# Reading a nanobody interface on an Arthrobacter protein, mutant by mutant

The surface this nanobody covers is mostly helical: a stretch near the target's C-terminus, the loop leading into it, and part of a neighbouring helix. The target is a DNA primase/nucleoside triphosphatase C-terminal domain-containing protein from Arthrobacter sp. ISL-30, and the sequence may be just one domain of it.

Target: MSQSRFRKFLADCIEKDGDPSVGLTPDELYGVYTSWCLIQRLEPESAKAFWAGMRANGIGPHQVNHRIVCPTLRMRGPAAADYILASQPDLI

Starting nanobody, a 120-residue VHH: QVQLQESGGGLVQAGGSLRLSCAASGSVSDIIYFGWYRQAPGKEREQVAGILGSGRTIYADSVKGRFTISRDNDTVYLQMNSLKPEDTAVYYCAAIVAYYGGRYHPYYYWGQGTQVTVSS

The predicted pose of the binder on its target:
Amino acid sequence: MSQSRFRKFLADCIEKDGDPSVGLTPDELYGVYTSWCLIQRLEPESAKAFWAGMRANGIGPHQVNHRIVCPTLRMRGPAAADYILASQPDLI
Amino acid sequence: QVQLQESGGGLVQAGGSLRLSCAASGSVSDIIYFGWYRQAPGKEREQVAGILGSGRTIYADSVKGRFTISRDNDTVYLQMNSLKPEDTAVYYCAAIVAYYGGRYHPYYYWGQGTQVTVSS
Repeated sequence: MSQSRFRKFLADCIEKDGDPSVGLTPDELYGVYTSWCLIQRLEPESAKAFWAGMRANGIGPHQVNHRIVCPTLRMRGPAAADYILASQPDLI
Repeated sequence: QVQLQESGGGLVQAGGSLRLSCAASGSVSDIIYFGWYRQAPGKEREQVAGILGSGRTIYADSVKGRFTISRDNDTVYLQMNSLKPEDTAVYYCAAIVAYYGGRYHPYYYWGQGTQVTVSS
């Protein structure tokens, strides 16, 4: 598995926010990763390989306020915009 | 907060061209989508063109090949060529701002609109 790919994904698409209400569900994090892969013209790794890569970068799901999230992460950038609009096409 | 200001509307003969501009100010870094919409009297507002944060573009079928949306920093343009009387409408710039990660609340911002009138 390619750790440099996952580090580039995180640098391009994810930022930390110390607000305790901020966090991404596992599906949201993998979803924005798949959108990033499409922009990069890459085939996404399986969810299993992706989550092994996220754990290697210190990212994993936790229970926070009755939600399962990767805490303090929010999405940003072009792939996040595409993911949000693809998952909610009625916004436009 | 985002403020949007349209300009460039006016009266033009059929077959002519206009270029609309939309200047965005405020918290522009969180804009995920800019769109141009139009509304003629007695009709529902319709999407004309859109541009995503990635640069990907969307067009209504009625304007494909004639209209081009583009973005330069915080200004969005709509180049309108081969204009027809049925393009007559008030044109609105819109922006969607969204934060994603537990604080996701899509917010829509609209300009005041600019009139485009295409005479035959």

All structures and binding effects here are model predictions, so experiments might tell a different story. Numbering runs sequentially along each chain and follows no antibody scheme. Each mutant is made from, and compared with, the reference, meaning the best design so far. Substitutions are always in the binder.

## 1. Leucine 52 to asparagine, tyrosine 100 to phenylalanine

Leu52 sits in CDR2 and Tyr100 in CDR3. The starting design has no reliable docking position, so neither has known partners. Swapping in asparagine and phenylalanine is predicted to leave the nanobody a weaker binder. The mutant is no more clearly placed, so contacts cannot explain the loss.

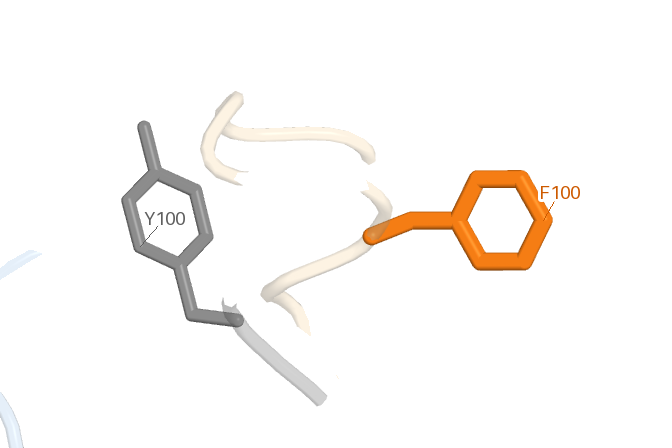
Tyrosine 100 to phenylalanine, with no target residue near enough to draw; close-ups show old side chains in gray, new ones in orange and target residues in blue. The close-ups each come from a single predicted structure, whose polar contacts are dashed; the discussion ignores those that don't recur across predictions.

## 2. Isoleucine 96 to tyrosine, glycine 102 to lysine

These substitutions add bulk and a positive charge to CDR3, at positions with no established contacts. Of the reference and this mutant, the better predicted binder is the reference. The pose remains uncertain, and either change could be responsible.

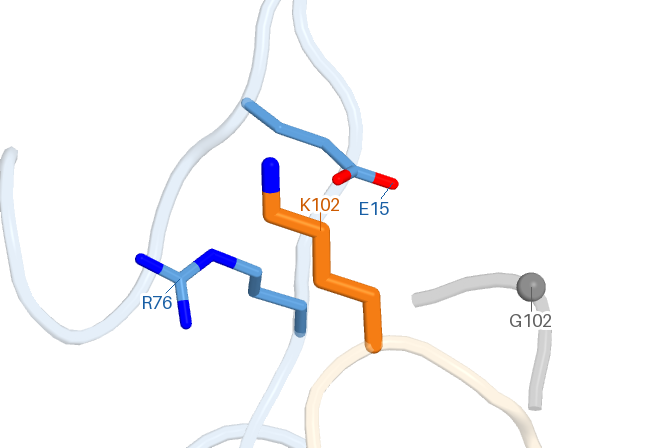
Glycine 102 to lysine, with target Glu15 and Arg76.

## 3. Tyrosine 33 to histidine, arginine 103 to lysine

Consider a smaller ring at Tyr33 in CDR1 and a different cation at Arg103 in CDR3, neither of which has a known partner. The pair worsens predicted binding. Again there is no trustworthy interface from which to read a cause.

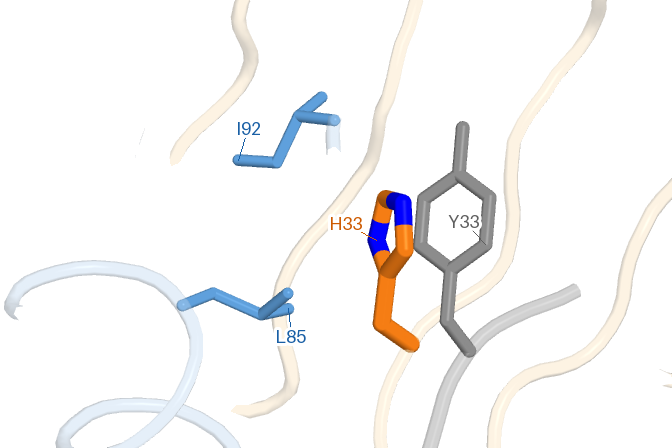
Tyrosine 33 to histidine, with target Leu85 and Ile92.

## 4. Glycine 102 to arginine

Gly102, still without assigned contacts, receives a long, charged side chain. This leaves the modelled hold on the target about as it was. The mutant does not settle into a dependable pose, so extra charge here seems insufficient to anchor it.

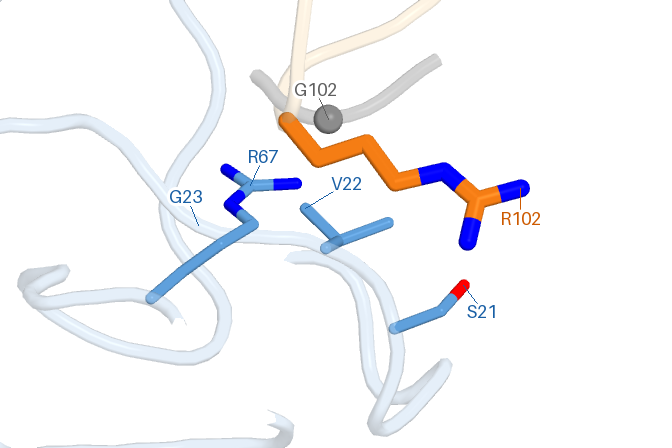
Glycine 102 to arginine, with target Ser21, Val22, Gly23 and Arg67.

## 5. Tyrosine 33 to glycine

This removes the whole side chain of Tyr33, which has no defined partner so far. It seems not to matter for predicted binding. With both designs lacking a reliable pose, that says little about what the ring might do in a docked complex.

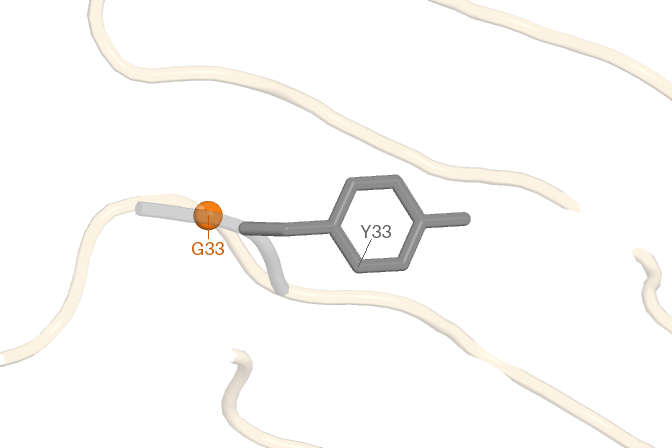
Tyrosine 33 to glycine, with no target residue near enough to draw.

## 6. Glycine 53 to isoleucine

Gly53 in CDR2 has no side chain and no established contacts. Putting isoleucine there is predicted to make a far stronger binder, and this mutant becomes the reference.

A credible pose now appears, with Ile53 resting against target Ile39, Pro78 and Asp82. A branched hydrocarbon suits the nonpolar isoleucine and proline surfaces, and it probably ties together the two helices they belong to. Replacing glycine may also make the loop less floppy.

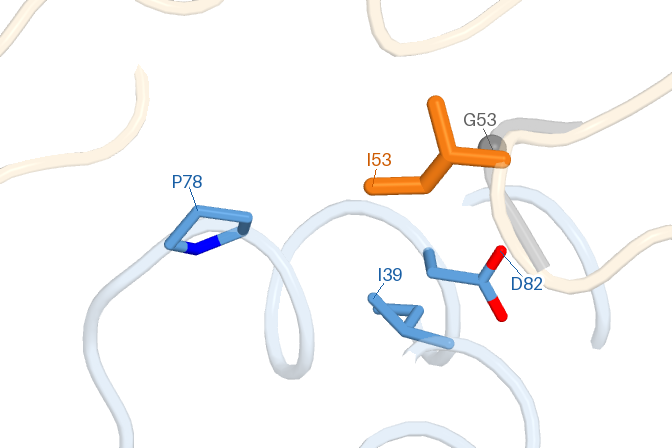
Glycine 53 to isoleucine, with target Ile39, Pro78 and Asp82.

## 7. Tyrosine 33 to glutamine, isoleucine 96 to proline

In the new reference, Tyr33 and Ile96 both lean on Ile92, the target's last residue. Between the reference and the glutamine/proline mutant, the prediction favors the reference by a wide margin.

The pose becomes unreliable. Glutamine offers less nonpolar surface, and proline could distort the base of CDR3, but their effects cannot be separated.

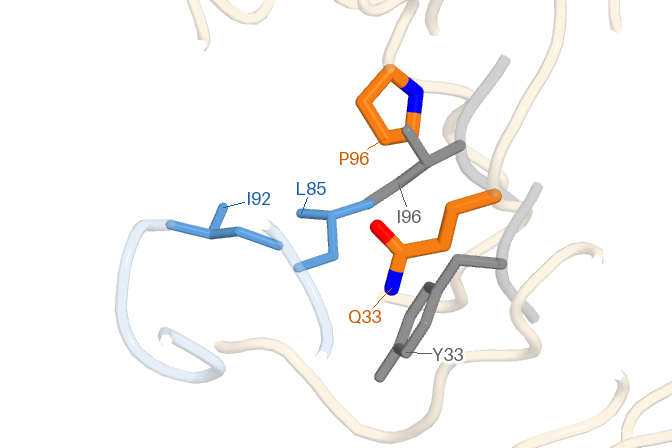
Tyrosine 33 to glutamine and isoleucine 96 to proline, with target Leu85 and Ile92.

## 8. Leucine 52 to phenylalanine

Consider an aromatic ring in place of Leu52, which lies against target Leu85 and Ala86. It leaves predicted binding essentially alone, and the reference keeps leucine.

Phe52 retains both partners and also reaches target Ile92. Leucine may already cover the useful part of this hydrophobic patch.

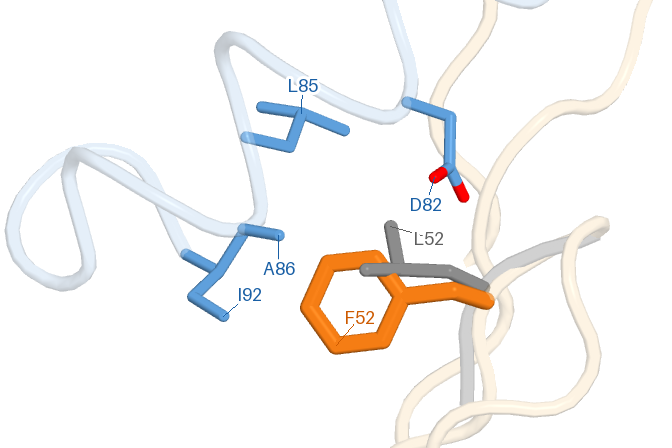
Leucine 52 to phenylalanine, with target Asp82, Leu85, Ala86 and Ile92.

## 9. Tyrosine 33 to arginine, glycine 55 to leucine

Tyr33 contacts target Ile92, while Gly55 in CDR2 only grazes target Arg41. Arginine and leucine together leave the computed grip much looser.

The mutant has no dependable pose. A charge may be unwelcome beside the target's isoleucine, or the CDR2 turn may need glycine's flexibility; this pair cannot tell us which.

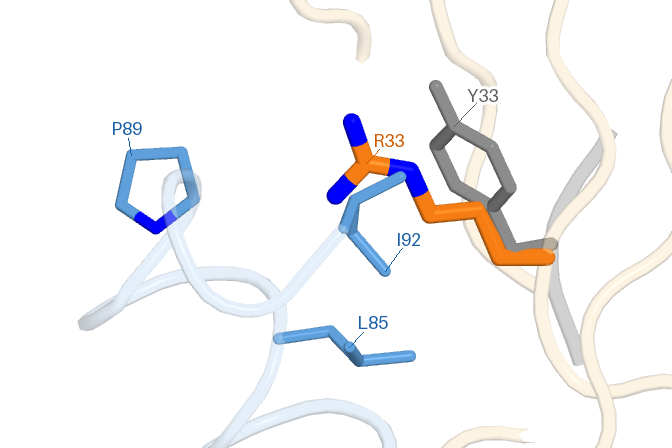
Tyrosine 33 to arginine, with target Leu85, Pro89 and Ile92.

## 10. Serine 54 to glycine

Ser54 in CDR2 touches target Leu38 and hydrogen bonds to target Asp82 through both backbone and side chain. Trimming it to glycine appears to hurt predicted binding badly.

Gly54 merely brushes target Pro78, and the pose shifts. Binder Leu52 loses target Ala86, and binder Ile53 loses target Ile39 and Asp82. New contacts elsewhere, such as binder Tyr33 with target Leu85, do not compensate. The serine's bonds to the carboxylate probably hold CDR2 in register.

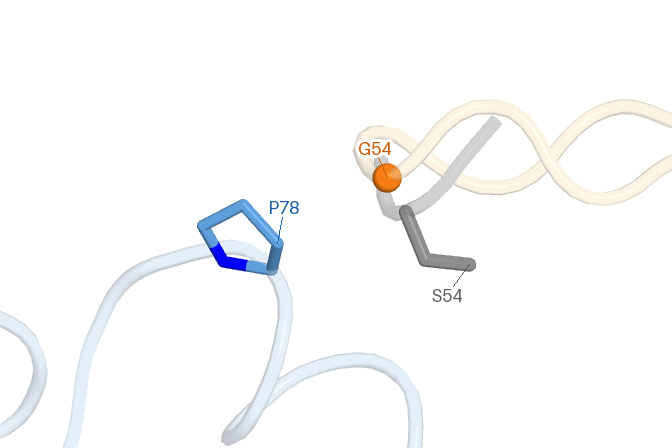
Serine 54 to glycine, with target Pro78.

## 11. Tyrosine 104 to phenylalanine

Tyr104 in CDR3 rests on target Ala81. Swapping in phenylalanine, which removes just the hydroxyl, should give a stronger binder according to the prediction. The substitution is carried forward.

Phe104 contacts target Ala81, Ile84, Leu85 and Leu91, all nonpolar. Without a hydroxyl to keep solvated, the ring can plausibly settle further into this patch. Binder Ile32 also gains target Pro78, and binder Tyr100 gains target Met75 and Ala80.

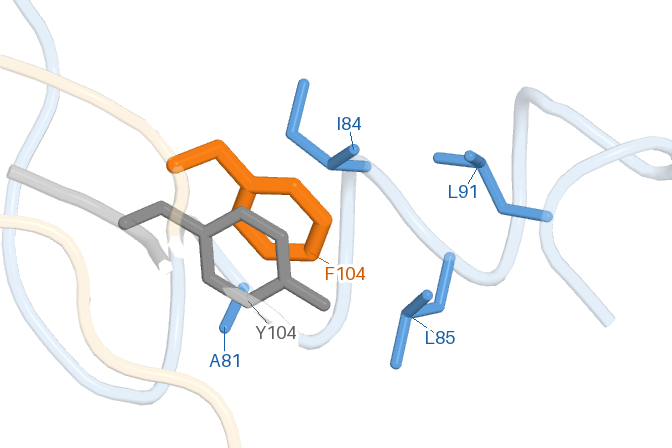
Tyrosine 104 to phenylalanine, with target Ala81, Ile84, Leu85 and Leu91.

## 12. Leucine 52 to valine

Leu52 still sits against target Leu85 and Ala86, and valine is one carbon shorter. Of the two designs, the reference is by far the better predicted binder.

The valine mutant cannot be placed with confidence. Since phenylalanine is tolerated here, the likely issue is reach or shape: valine is hydrophobic too, but short and branched close to the backbone.

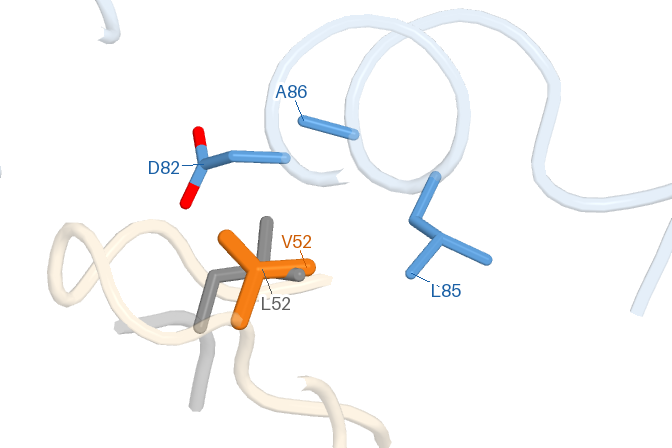
Leucine 52 to valine, with target Asp82, Leu85 and Ala86.

## 13. Leucine 52 to phenylalanine, with Phe104 present

Consider phenylalanine again for Leu52, the neighbour of target Leu85 and Ala86, now that the reference includes Phe104. Predicted binding hardly moves, and the reference stays.

The ring again adds target Ile92. Binder Ile96 also picks up that residue, while binder Tyr100 loses target Arg76. A longer contact list need not mean a better design.

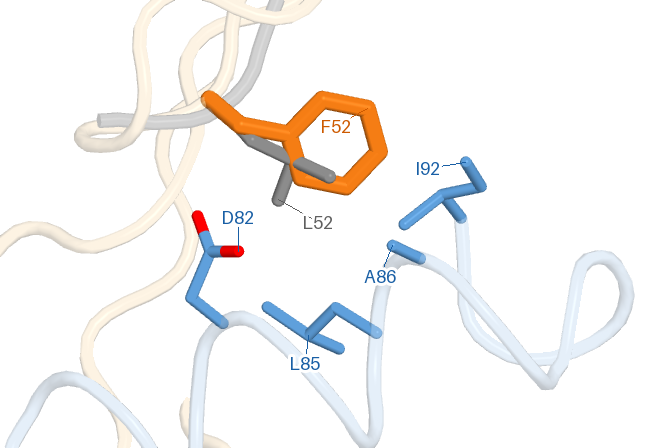
Leucine 52 to phenylalanine, with target Asp82, Leu85, Ala86 and Ile92.

## 14. Leucine 52 to phenylalanine, tyrosine 100 to valine

Leu52 touches target Leu85 and Ala86. Tyr100 lies against target Met75, Arg76, Ala80 and Ile84, with a backbone-to-backbone hydrogen bond to target Gly77. Phenylalanine and valine at these positions leave the modelled hold tighter, and both enter the reference.

Phe52 has the same partners as leucine. Val100 keeps the tyrosine's contacts, including the hydrogen bond, and adds target Ala81, while binder Ile96 gains target Ile92. Because Phe52 alone is neutral, the gain probably comes from valine, whose compact shape may fit better where the target's loop meets the helix. Valine is not tested alone, so it could depend on Phe52.

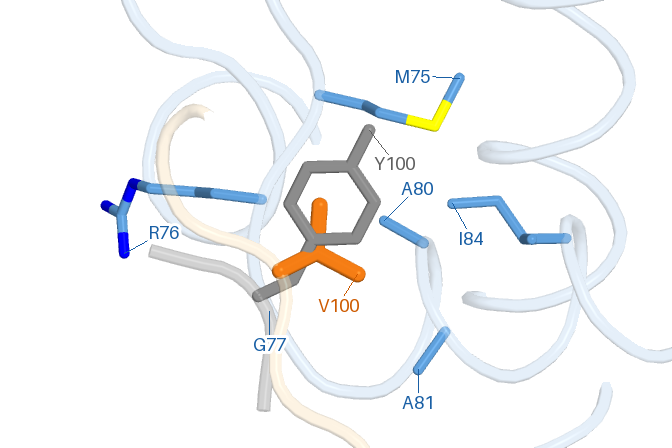
Tyrosine 100 to valine, with target Met75, Arg76, Gly77, Ala80, Ala81 and Ile84.

## 15. Arginine 56 to proline

Arg56 in CDR2 forms a salt bridge with target Asp82, hydrogen bonds to target Ser35, and lies along target Leu38 and Ala86. Replacing it with proline looks very damaging to predicted binding.

Pro56 makes no lasting contact. Binder Ser54 also loses its backbone bond to target Asp82, and binder Ile32 loses target Pro78 and Asp82. Small packing gains elsewhere do not make up for this. Proline lacks arginine's charge and reach, and may also bend the loop away from the aspartate.

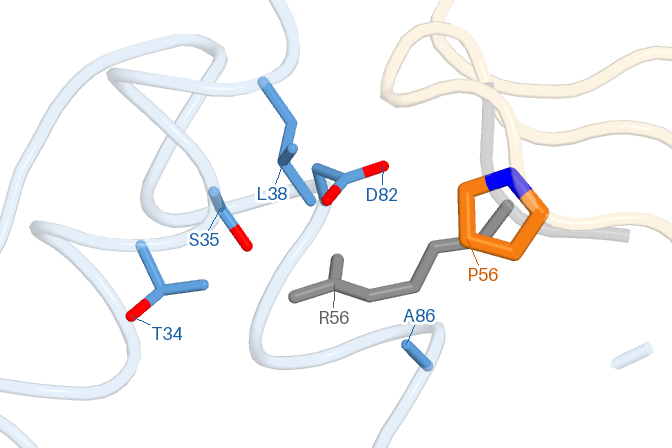
Arginine 56 to proline, with target Thr34, Ser35, Leu38, Asp82 and Ala86.

## 16. Tyrosine 33 to isoleucine, isoleucine 58 to arginine

Tyr33 rests on target Ile92, which Ile58 in CDR2 only just reaches. Swapping in isoleucine and arginine, respectively, is expected to leave a weaker binder.

Ile33 contacts target Leu85 instead, and Arg58 touches target Ala86 and hydrogen bonds to the backbone of target Ala86 and Gln88. The pose shifts, bringing binder framework residues Tyr37 and Gln47 onto the target's tail. Meanwhile binder Ile96 loses target Leu85 and Ile92, and binder Val100 loses target Met75. The new bonds may not repay the lost CDR3 packing, though neither substitution can be singled out.

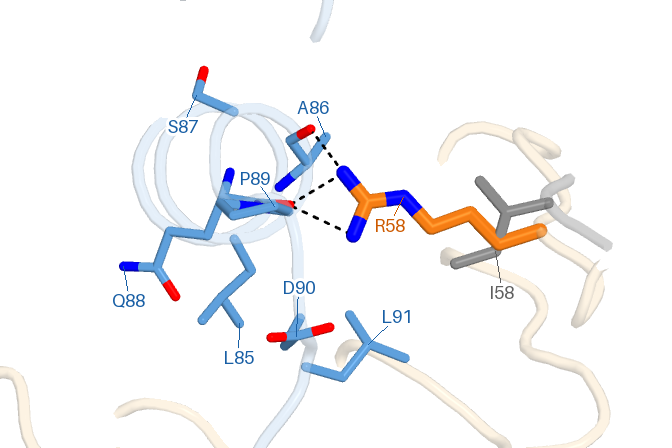
Isoleucine 58 to arginine, with the target stretch from Leu85 to Leu91.

## 17. Glycine 102 to leucine

Gly102 makes only glancing contact with target Arg74. Between the reference and the leucine mutant, the prediction favors neither, so glycine stays.

Leu102 does lie against that arginine. This is probably an exposed rim of the interface, where covering a flexible, charged side chain earns little.

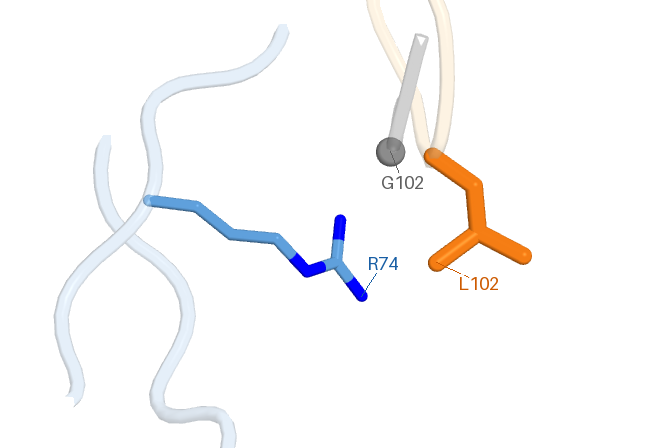
Glycine 102 to leucine, with target Arg74.

## 18. Serine 54 to valine

Consider valine for Ser54, which touches target Leu38 and hydrogen bonds to target Asp82. It sharply worsens predicted binding.

Val54 contacts both residues but makes no hydrogen bond. Binder Ile32 and Ile53 lose target Pro78, and Ile32 also loses target Asp82. Glycine and valine both fare badly here, which suggests that the hydroxyl matters more than simply filling the space.

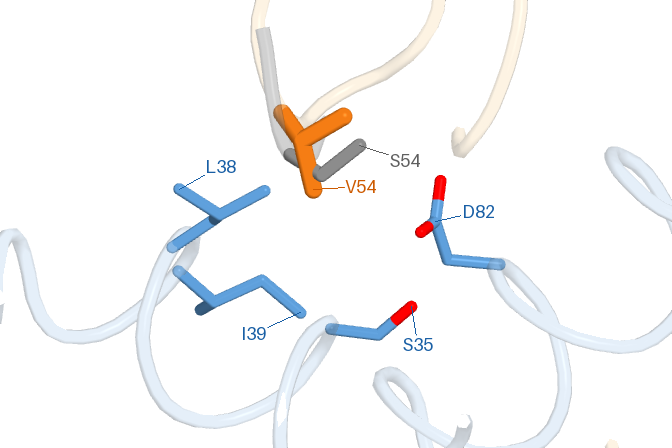
Serine 54 to valine, with target Ser35, Leu38, Ile39 and Asp82.

## What this target wants from a binder

The best design is mutant 14, which carries leucine 52 to phenylalanine, glycine 53 to isoleucine, tyrosine 100 to valine and tyrosine 104 to phenylalanine. It is predicted to bind far better than the start, with a confidently modelled interface.

Final sequence: QVQLQESGGGLVQAGGSLRLSCAASGSVSDIIYFGWYRQAPGKEREQVAGIFISGRTIYADSVKGRFTISRDNDTVYLQMNSLKPEDTAVYYCAAIVAYVGGRFHPYYYWGQGTQVTVSS

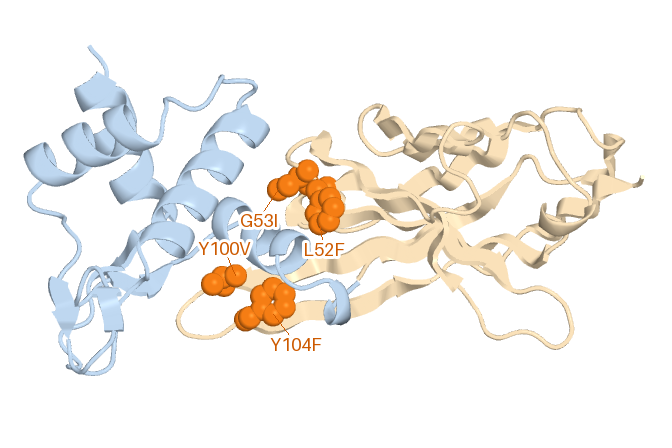
The final complex, with the target in pale blue, the binder in pale orange and side chains that differ from the start as orange spheres.

The predictions favor hydrophobic packing around a polar anchor at target Asp82. That anchor calls for a small hydrogen-bond donor at binder position 54 and a long cation at 56, supplied by serine and arginine. Beside them, isoleucine at 53 bridges target Ile39 and Pro78, and is the substitution that establishes the pose.

Along the target's C-terminal helical stretch, the predictions favor leucine or phenylalanine at binder position 52, phenylalanine over tyrosine at 104, and, at least alongside Phe52, a compact valine at 100 with its backbone bonded to target Gly77. Binder Ile32, Tyr33 and Ile96 complete the packing, and binder Tyr108 hydrogen bonds to the backbone of target Leu91, although their individual worth in this pose is untested.

The predictions argue against shortening binder position 52 to valine, removing the hydroxyl at 54, or putting proline at 56. They also discourage the paired changes involving Tyr33, and offer no reward for arginine or leucine at 102. Above all, they disfavor changes that win peripheral contacts at the expense of the bonds to target Asp82 or the packing around it.